The target is the ribosome hibernation promoting factor from Atribacterota.

Target sequence: MEIVVRGKNVEITDFIRDHVTKKLAKLERFFKRILDVTVHFYSERGRIKVEVTMTASGVVLRGEGEGPDWRTAFDEVLEKLERQVKRHKEKLERKGLLRKEELVTLEEIPGETEEEMKVSDRVVKVKEFILRPMSLEDAILQMELLGHTFFVFKDLERERVQVVYKRKDGNYGLIDLVY

Starting minibinder sequence: GIEIVRIYYLPPRRFGNYEIDLTLIQIGKHRFILGFYEDDPILVFDLNKREFISLNEEFYPFRDEFREVALEYQ

Folding the sequences together gives this model.
């Protein structure tokens, strides 16, 4: 996913760019492929406005928001985009398009809900998430923020899937999932 | 491209006096069993290749039992 963030009379700091990128990346799991994301911030008389256009294969999503600051404006557009994404998912479900093998991996599986297993007690719970490229340092931060004992990510430098974990001695370990 | 990781938390299994937490990680067609003892990973088993990527040497006496349990999830 390529995200372009631009501003007119609004300074686009690294913090703004990272926040916007992280929040919009949550929407990738609802589409087979996102080609482009364009984010435009601009300022008018003390108000911040933002326009977001997401182009996925066969679908274009657009939202606009405004507020007294960039975060308020962006939160409004994100809410509108999330509603559009939910409607898209519901449309696919009604048409049976989410029953394909690819779409099964996108089904919402309660990550923290324990289910009674029938016939076989082989699975206690299931969690599903998008495998994100990030640095090892960011993966460690994410693992710590989530309170997890391990974290699966894709290494930015080598594009390999790795599992980072926290050792009892306070150091970290790393496992390569070579396949 | 967008890749999905699915993590299946499995019932813990006992090997001697050790209770091992098992997790199945699936990425596309690739499946791995991870085993943890008190949150430390002690094994990683590639279900597609049917071989260990790693096995903690302290737990080596249980390797055949680990393999047998891992293969239950093919």

All structures and changes in binding described here are computed predictions, not measurements.

Step 1 applies I7V to the starting binder and is predicted to destabilize the complex. Ile7 lies in the binder's first strand, where it forms a backbone hydrogen bond with target Lys127 and rests against target Phe129 and Phe150. Valine, one carbon shorter, keeps the hydrogen bond and the Phe129 contact but no longer reaches Phe150, and the binder shifts. Poorer coverage of these aromatic rings is the likely cost, and Ile7 stays.

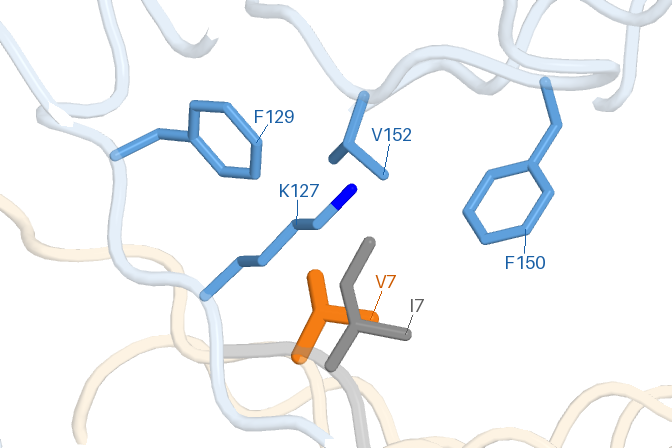
I7V near target Lys127, Phe129 and Phe150, with the old side chain in gray, the new one in orange and target residues in blue. Here and below, any dashes link polar atoms that lie close in one sampled model; the text follows the consensus of the predictions, so the two can differ.

With Y8F in step 2, predicted affinity is essentially unchanged. Tyr8, on the same strand, lies against target Val123 and Val126. Phenylalanine preserves both contacts and adds target Val119, suggesting that this nonpolar surface needs little from the hydroxyl. The starting sequence remains the best design so far.

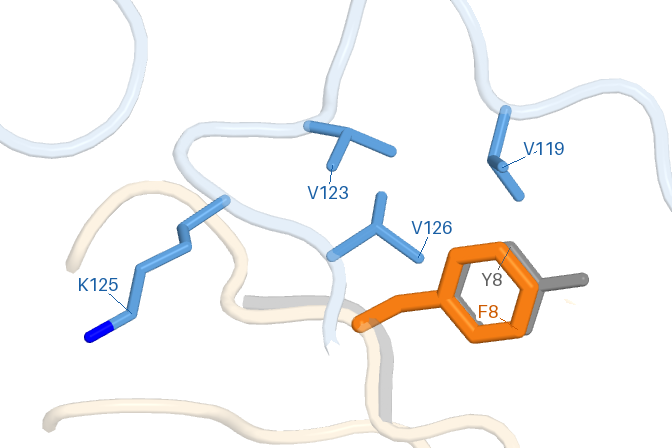
Y8F beside target Val119, Val123 and Val126, with the old binder laid onto the new pose.

Step 3 introduces I7R, and predicted affinity falls sharply. The variant cannot be placed reliably on the target, so the contacts of Arg7 are unknown. A long, charged side chain probably suits the hydrophobic site at target Phe129 and Phe150 much less well than isoleucine does. The mutation is dropped.

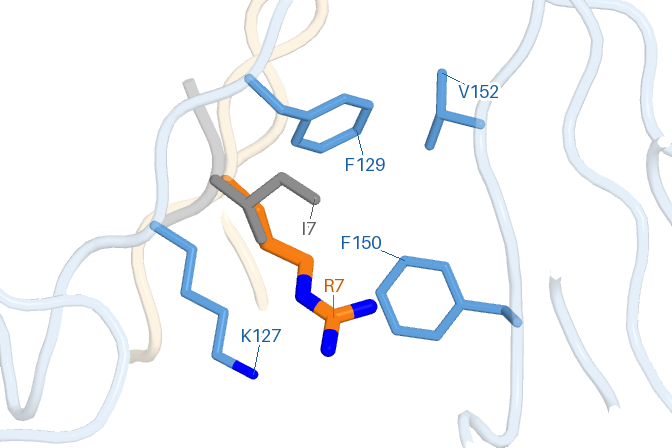
I7R laid onto the earlier design's pose, near target Phe129, Phe150 and Val152.

Step 4 combines R6E, I25L and K49S, with a strongly negative predicted effect. Beforehand, binder Arg6 forms a salt bridge with target Glu128, Ile25 in the third strand grazes target Phe150, Val152 and Val163, and loop residue Lys49 just reaches target Val178. Afterward, no dependable binding geometry emerges. Repulsion between Glu6 and target Glu128 is a plausible cause, although the mutations cannot be judged separately. None is kept.

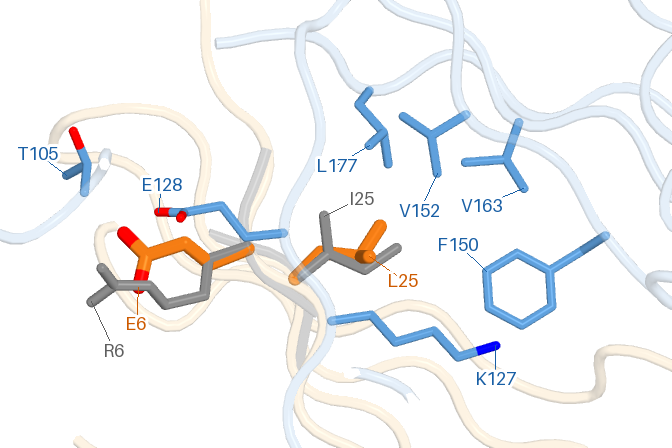
R6E and I25L laid onto the earlier design's pose, with target Glu128, Phe150, Val152 and Val163.

In step 5, P11K, E38D and I53L together are expected to enhance affinity. In the binder's loops, Lys11 meets target Arg122 and Val124 as proline did, while the shorter Asp38 keeps the salt bridge to target Lys168, gives up a backbone hydrogen bond to it and gains a salt bridge to target Arg99. Leu53, in the sixth strand, extends a marginal contact with target Asp176 to Leu177 and Val178. The binder also shifts, bringing its Asn17 against target Leu97 and its Tyr18 against target Leu92. This comparison cannot single out a cause, and all three mutations enter the best design so far.

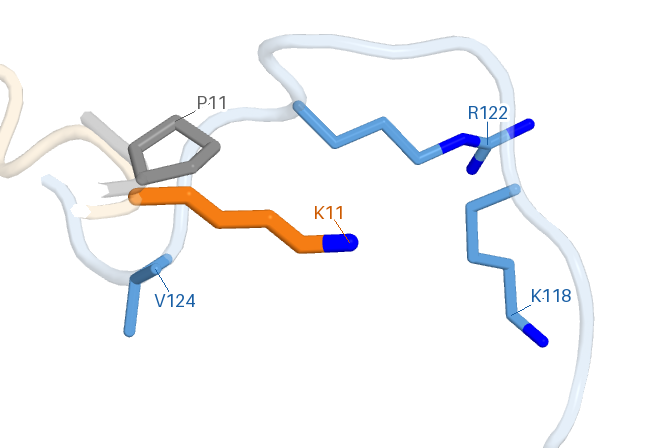
P11K near target Lys118, Arg122 and Val124, with the old binder laid onto the new pose.

Step 6 adds N17D, whose predicted effect is neutral. Binder Asn17 touches target Glu93 and Leu97 from a loop, whereas aspartate finds no lasting partner. The pose moves, and binder Tyr18 lets go of target Leu92 and Glu93 while Tyr8 gains target Met117. The contacts of this loop therefore appear to contribute little. Asn17 is retained.

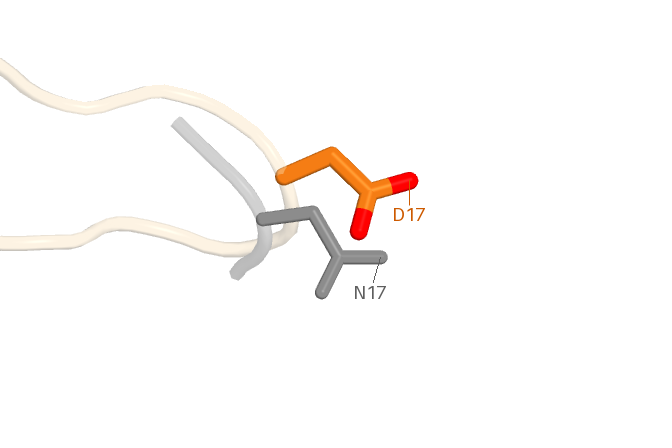
N17D with the old binder laid onto the new pose and no target residue close enough to draw.

Step 7 brings R6N, R13H and E58Y, which are predicted to destabilize the complex severely. In the best design so far, Arg6 lies along target Val126 and pairs with Glu128, Arg13 in the second strand has no persistent contact, and loop residue Glu58 touches target Leu92 and pairs with Lys95. The variant's placement is too uncertain to assign contacts. Removing the charges behind these salt bridges may explain the result, but no single mutation can be blamed, and the set is discarded.

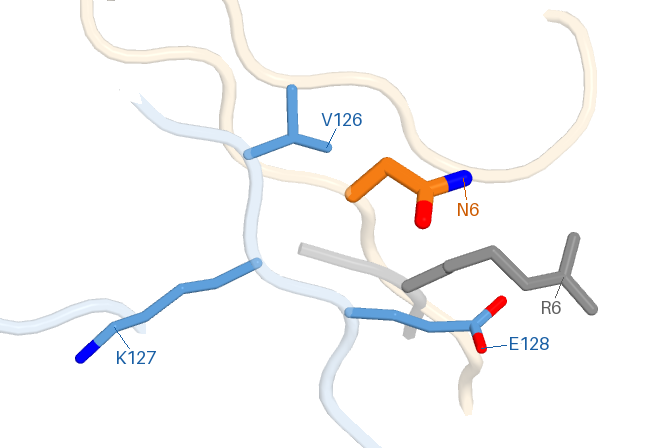
R6N beside target Val126, Lys127 and Glu128.

Predicted affinity holds steady with F62W in step 8. Binder Phe62 sits in a loop against target Lys89, Leu92 and Glu93, and the bulkier tryptophan maintains none of these contacts. Binder Asn17 and Tyr18 also lose target Leu97 and Leu92, again suggesting that this target region is peripheral to binding. The mutation is not carried forward.

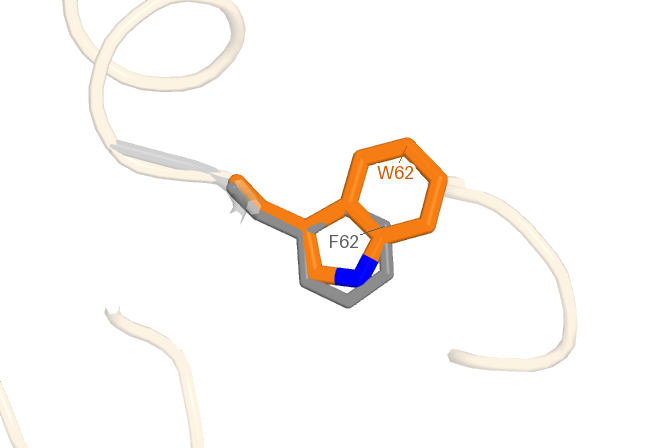
F62W with the old binder laid onto the new pose and no target residue within drawing range.

Step 9, V44R, is expected to leave affinity about the same. Val44 in the binder's fifth strand contacts target Ile175. Arginine preserves that contact, presumably through its aliphatic stem, and hydrogen bonds to the backbone of target Asp176. Elsewhere, binder Ile25 gains target Leu177, while Asn17 and Tyr18 lose contacts. These exchanges bring no net predicted benefit, so Val44 stays.

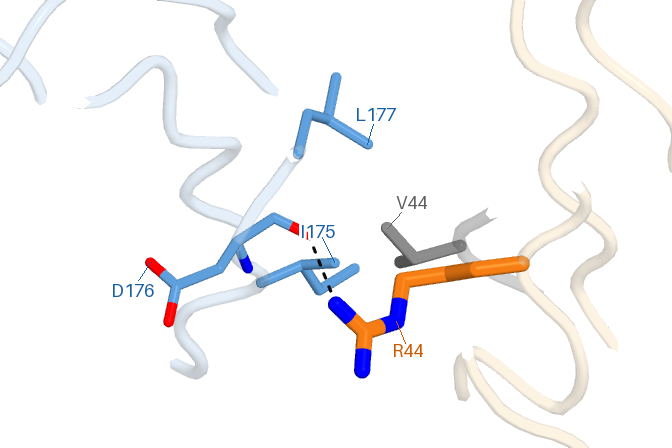
V44R alongside target Ile175, Asp176 and Leu177.

Step 10 makes the mutation D46N, and predicted affinity rises. Asp46, also in the fifth strand, only brushes target Val178, but asparagine forms a hydrogen bond with that residue's backbone. An amide can donate a hydrogen bond where a carboxylate cannot, and losing a negative charge may also help near the target's C terminus. Binder Phe32 now reaches Val178 too, and Lys49 lies against target Tyr179 and bonds to its backbone, although Asn17 and Tyr18 again lose contacts. D46N joins the best design so far.

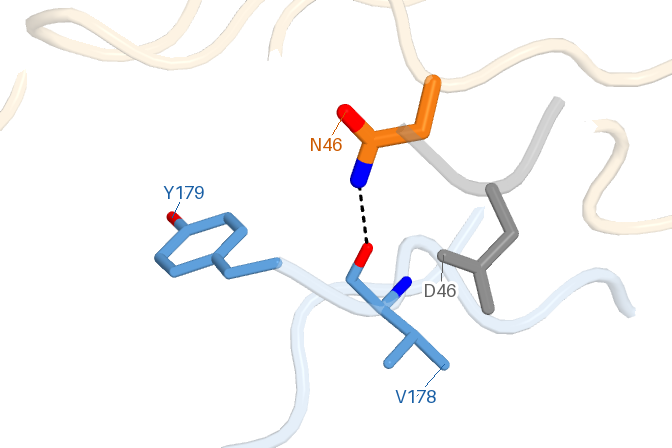
D46N next to target Val178 and Tyr179.

In step 11, V44I is expected to reduce affinity. Both side chains touch target Ile175, and the contacts do not explain the difference. Size alone is an unlikely reason, since the longer arginine is tolerated in step 9. Valine is kept.

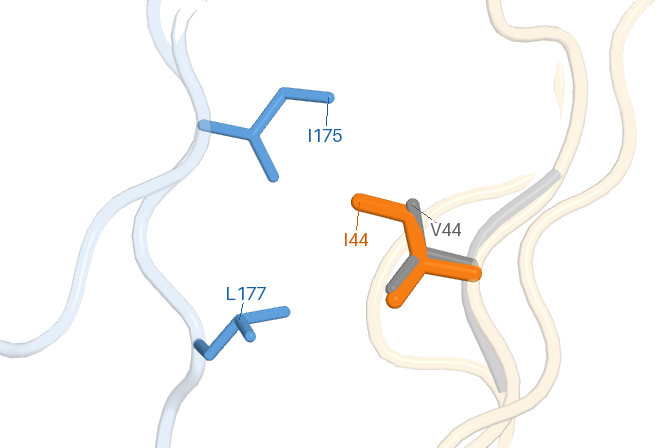
V44I near target Ile175 and Leu177.

For P41A in step 12, the predicted effect is positive. Pro41 in the binder's fifth strand rests on target Tyr165 and Ile175. Alanine retains both contacts and adds a hydrogen bond from its own backbone to Tyr165. Replacing proline frees a backbone NH and relaxes the chain's geometry, either of which could allow this bond. Nearby, binder Leu34, Phe36 and Asp39 gain contacts with target Ile175, Tyr165 and Lys168, respectively. The mutation is carried forward.

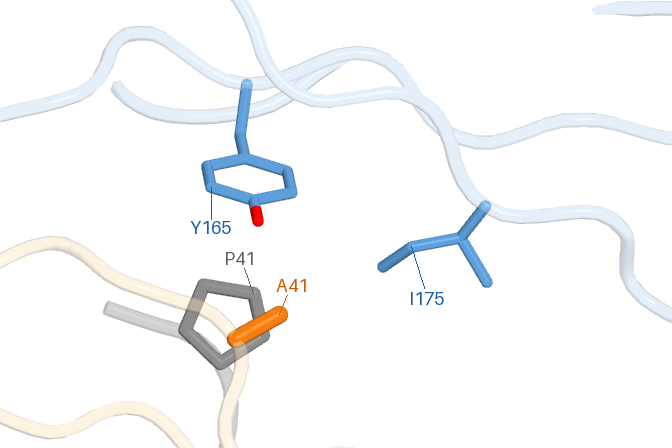
P41A beside target Tyr165 and Ile175.

Step 13 groups R6E, I27L and H30M, and predicted affinity falls steeply. Leu27 in the third strand and Met30 in the fourth keep their predecessors' contacts with target Val161 and Tyr179, respectively. Glu6, however, replaces the salt bridge to target Glu128 with a close approach of like charges. Binder Val5 also loses target Leu131, and Leu53 loses target Leu177 and Val178. Charge reversal is the likeliest cause, in line with steps 4 and 7, though Arg6 is never mutated alone. The best design so far is unchanged.

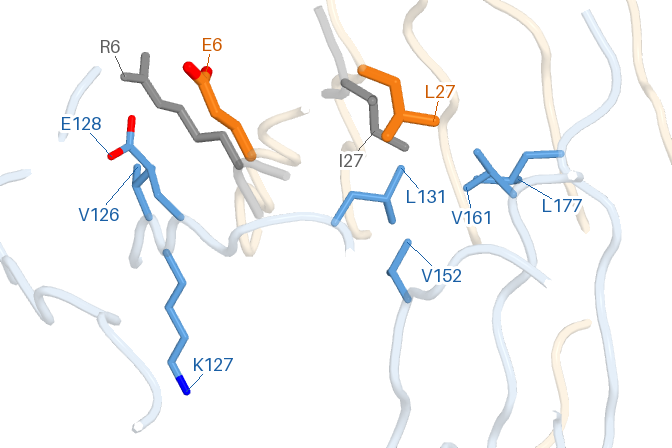
R6E and I27L with target Val126, Glu128, Leu131 and Val161.

F36W, in step 14, is predicted neither to stabilize nor to destabilize the complex. Phe36 in the binder's fourth strand contacts target Phe150 and Tyr165, and tryptophan does likewise, while binder Leu34 loses target Ile175. This aromatic patch seems to accept the larger ring without rewarding it, and Phe36 remains.

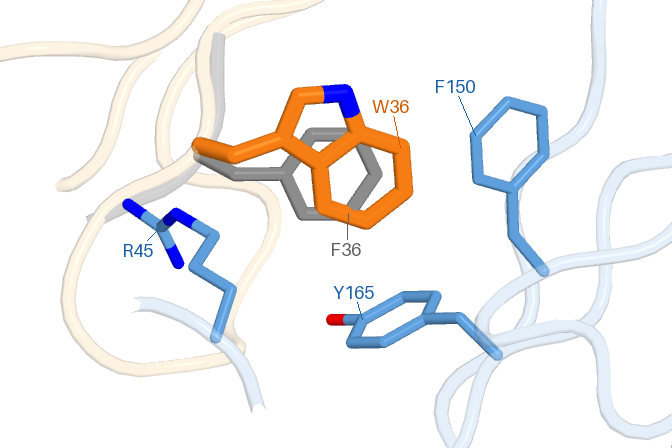
F36W near target Arg45, Phe150 and Tyr165, with the old binder laid onto the new pose.

Step 15 combines I4L, F32P and N46D and is expected to reduce affinity greatly. In the first strand, Leu4 keeps target Ile130 but loses Glu128. In the fourth, Phe32 spans target Leu177, Val178 and Tyr179, whereas proline reaches only Tyr179 and may distort the sheet. Asp46 forfeits the hydrogen bond to target Val178, undoing the mutation favored in step 10. Despite some new contacts elsewhere, binder Glu3 loses its salt bridge to target Lys154, and Ala41 its hydrogen bond to target Tyr165. The mutations may share the cost, and all are rejected.

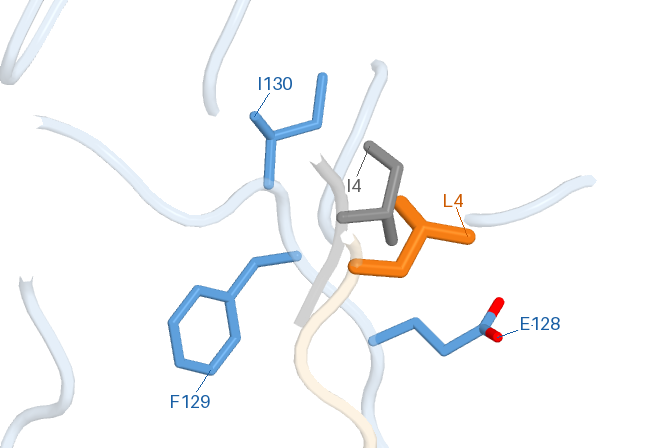
I4L alongside target Glu128, Phe129 and Ile130.

Step 16 introduces D38E, which is predicted to destabilize the complex. Either acid forms a salt bridge with target Lys168, but with glutamate, binder Ala41 loses its hydrogen bond to target Tyr165 and its contact with Ile175. New contacts from binder Tyr8 and Tyr73 to target Met117 and Val119 apparently do not compensate. This reversal isolates one mutation from step 5 and suggests that the shorter acid lets the neighboring strand sit better. Asp38 stays.

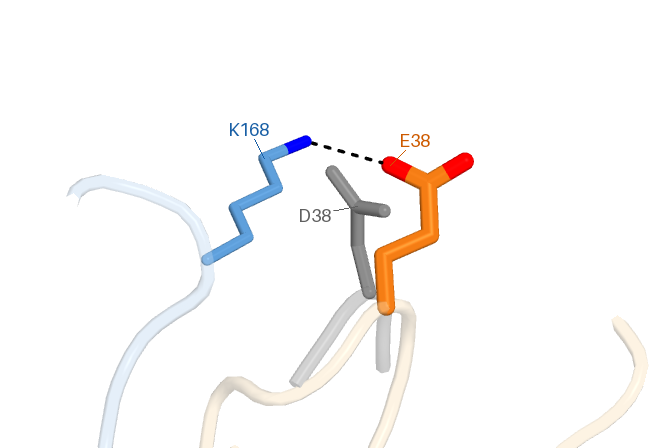
D38E next to target Lys168.

The best design overall is that of step 12, which carries P11K, E38D, P41A, D46N and I53L. Its interface is modelled with confidence, and its predicted affinity is far above that of the start.

Final sequence: GIEIVRIYYLKPRRFGNYEIDLTLIQIGKHRFILGFYDDDAILVFNLNKREFLSLNEEFYPFRDEFREVALEYQ

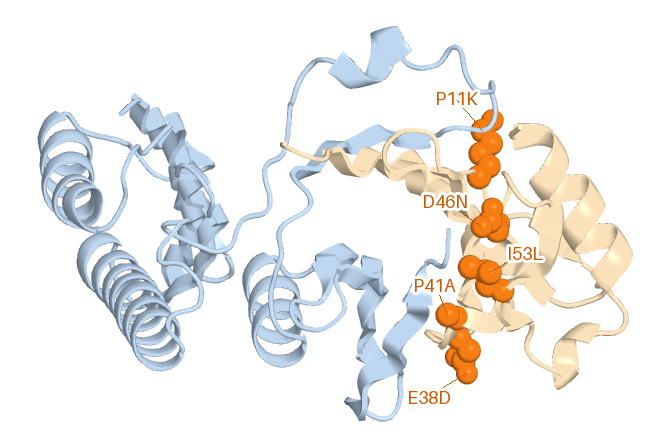
The whole final complex, with the target in pale blue, the binder in pale orange and side chains that differ from the start as orange spheres.

The predictions favor a binder whose first strand and flanking residues pair, backbone to backbone, with the target between Arg122 and Leu131. Along that strand, position 7 needs a hydrophobic side chain that reaches both target Phe129 and Phe150, with isoleucine preferred to valine and greatly preferred to arginine. Position 8 accepts either tyrosine or phenylalanine. Arginine at position 6, opposite target Glu128, appears important, although that evidence comes only from combined mutations.

Across the rest of the binder's sheet, the favored design covers target Phe150, Val161, Val163, Tyr165, Ile175 and Leu177 with nonpolar residues at positions 27, 32, 34, 36 and 44. Around them, the predictions prefer a short acid at 38 for target Lys168, alanine at 41 with its backbone bonded to target Tyr165, and a neutral amide at 46 for the backbone of target Val178. They disfavor proline at 41 and probably at 32, isoleucine at 44, and an acid at 46 and probably at 6. Extra bulk at 36 brings no predicted gain, and the loop contacts with the target between Lys89 and Leu97 made by positions 17, 18 and 62 appear dispensable.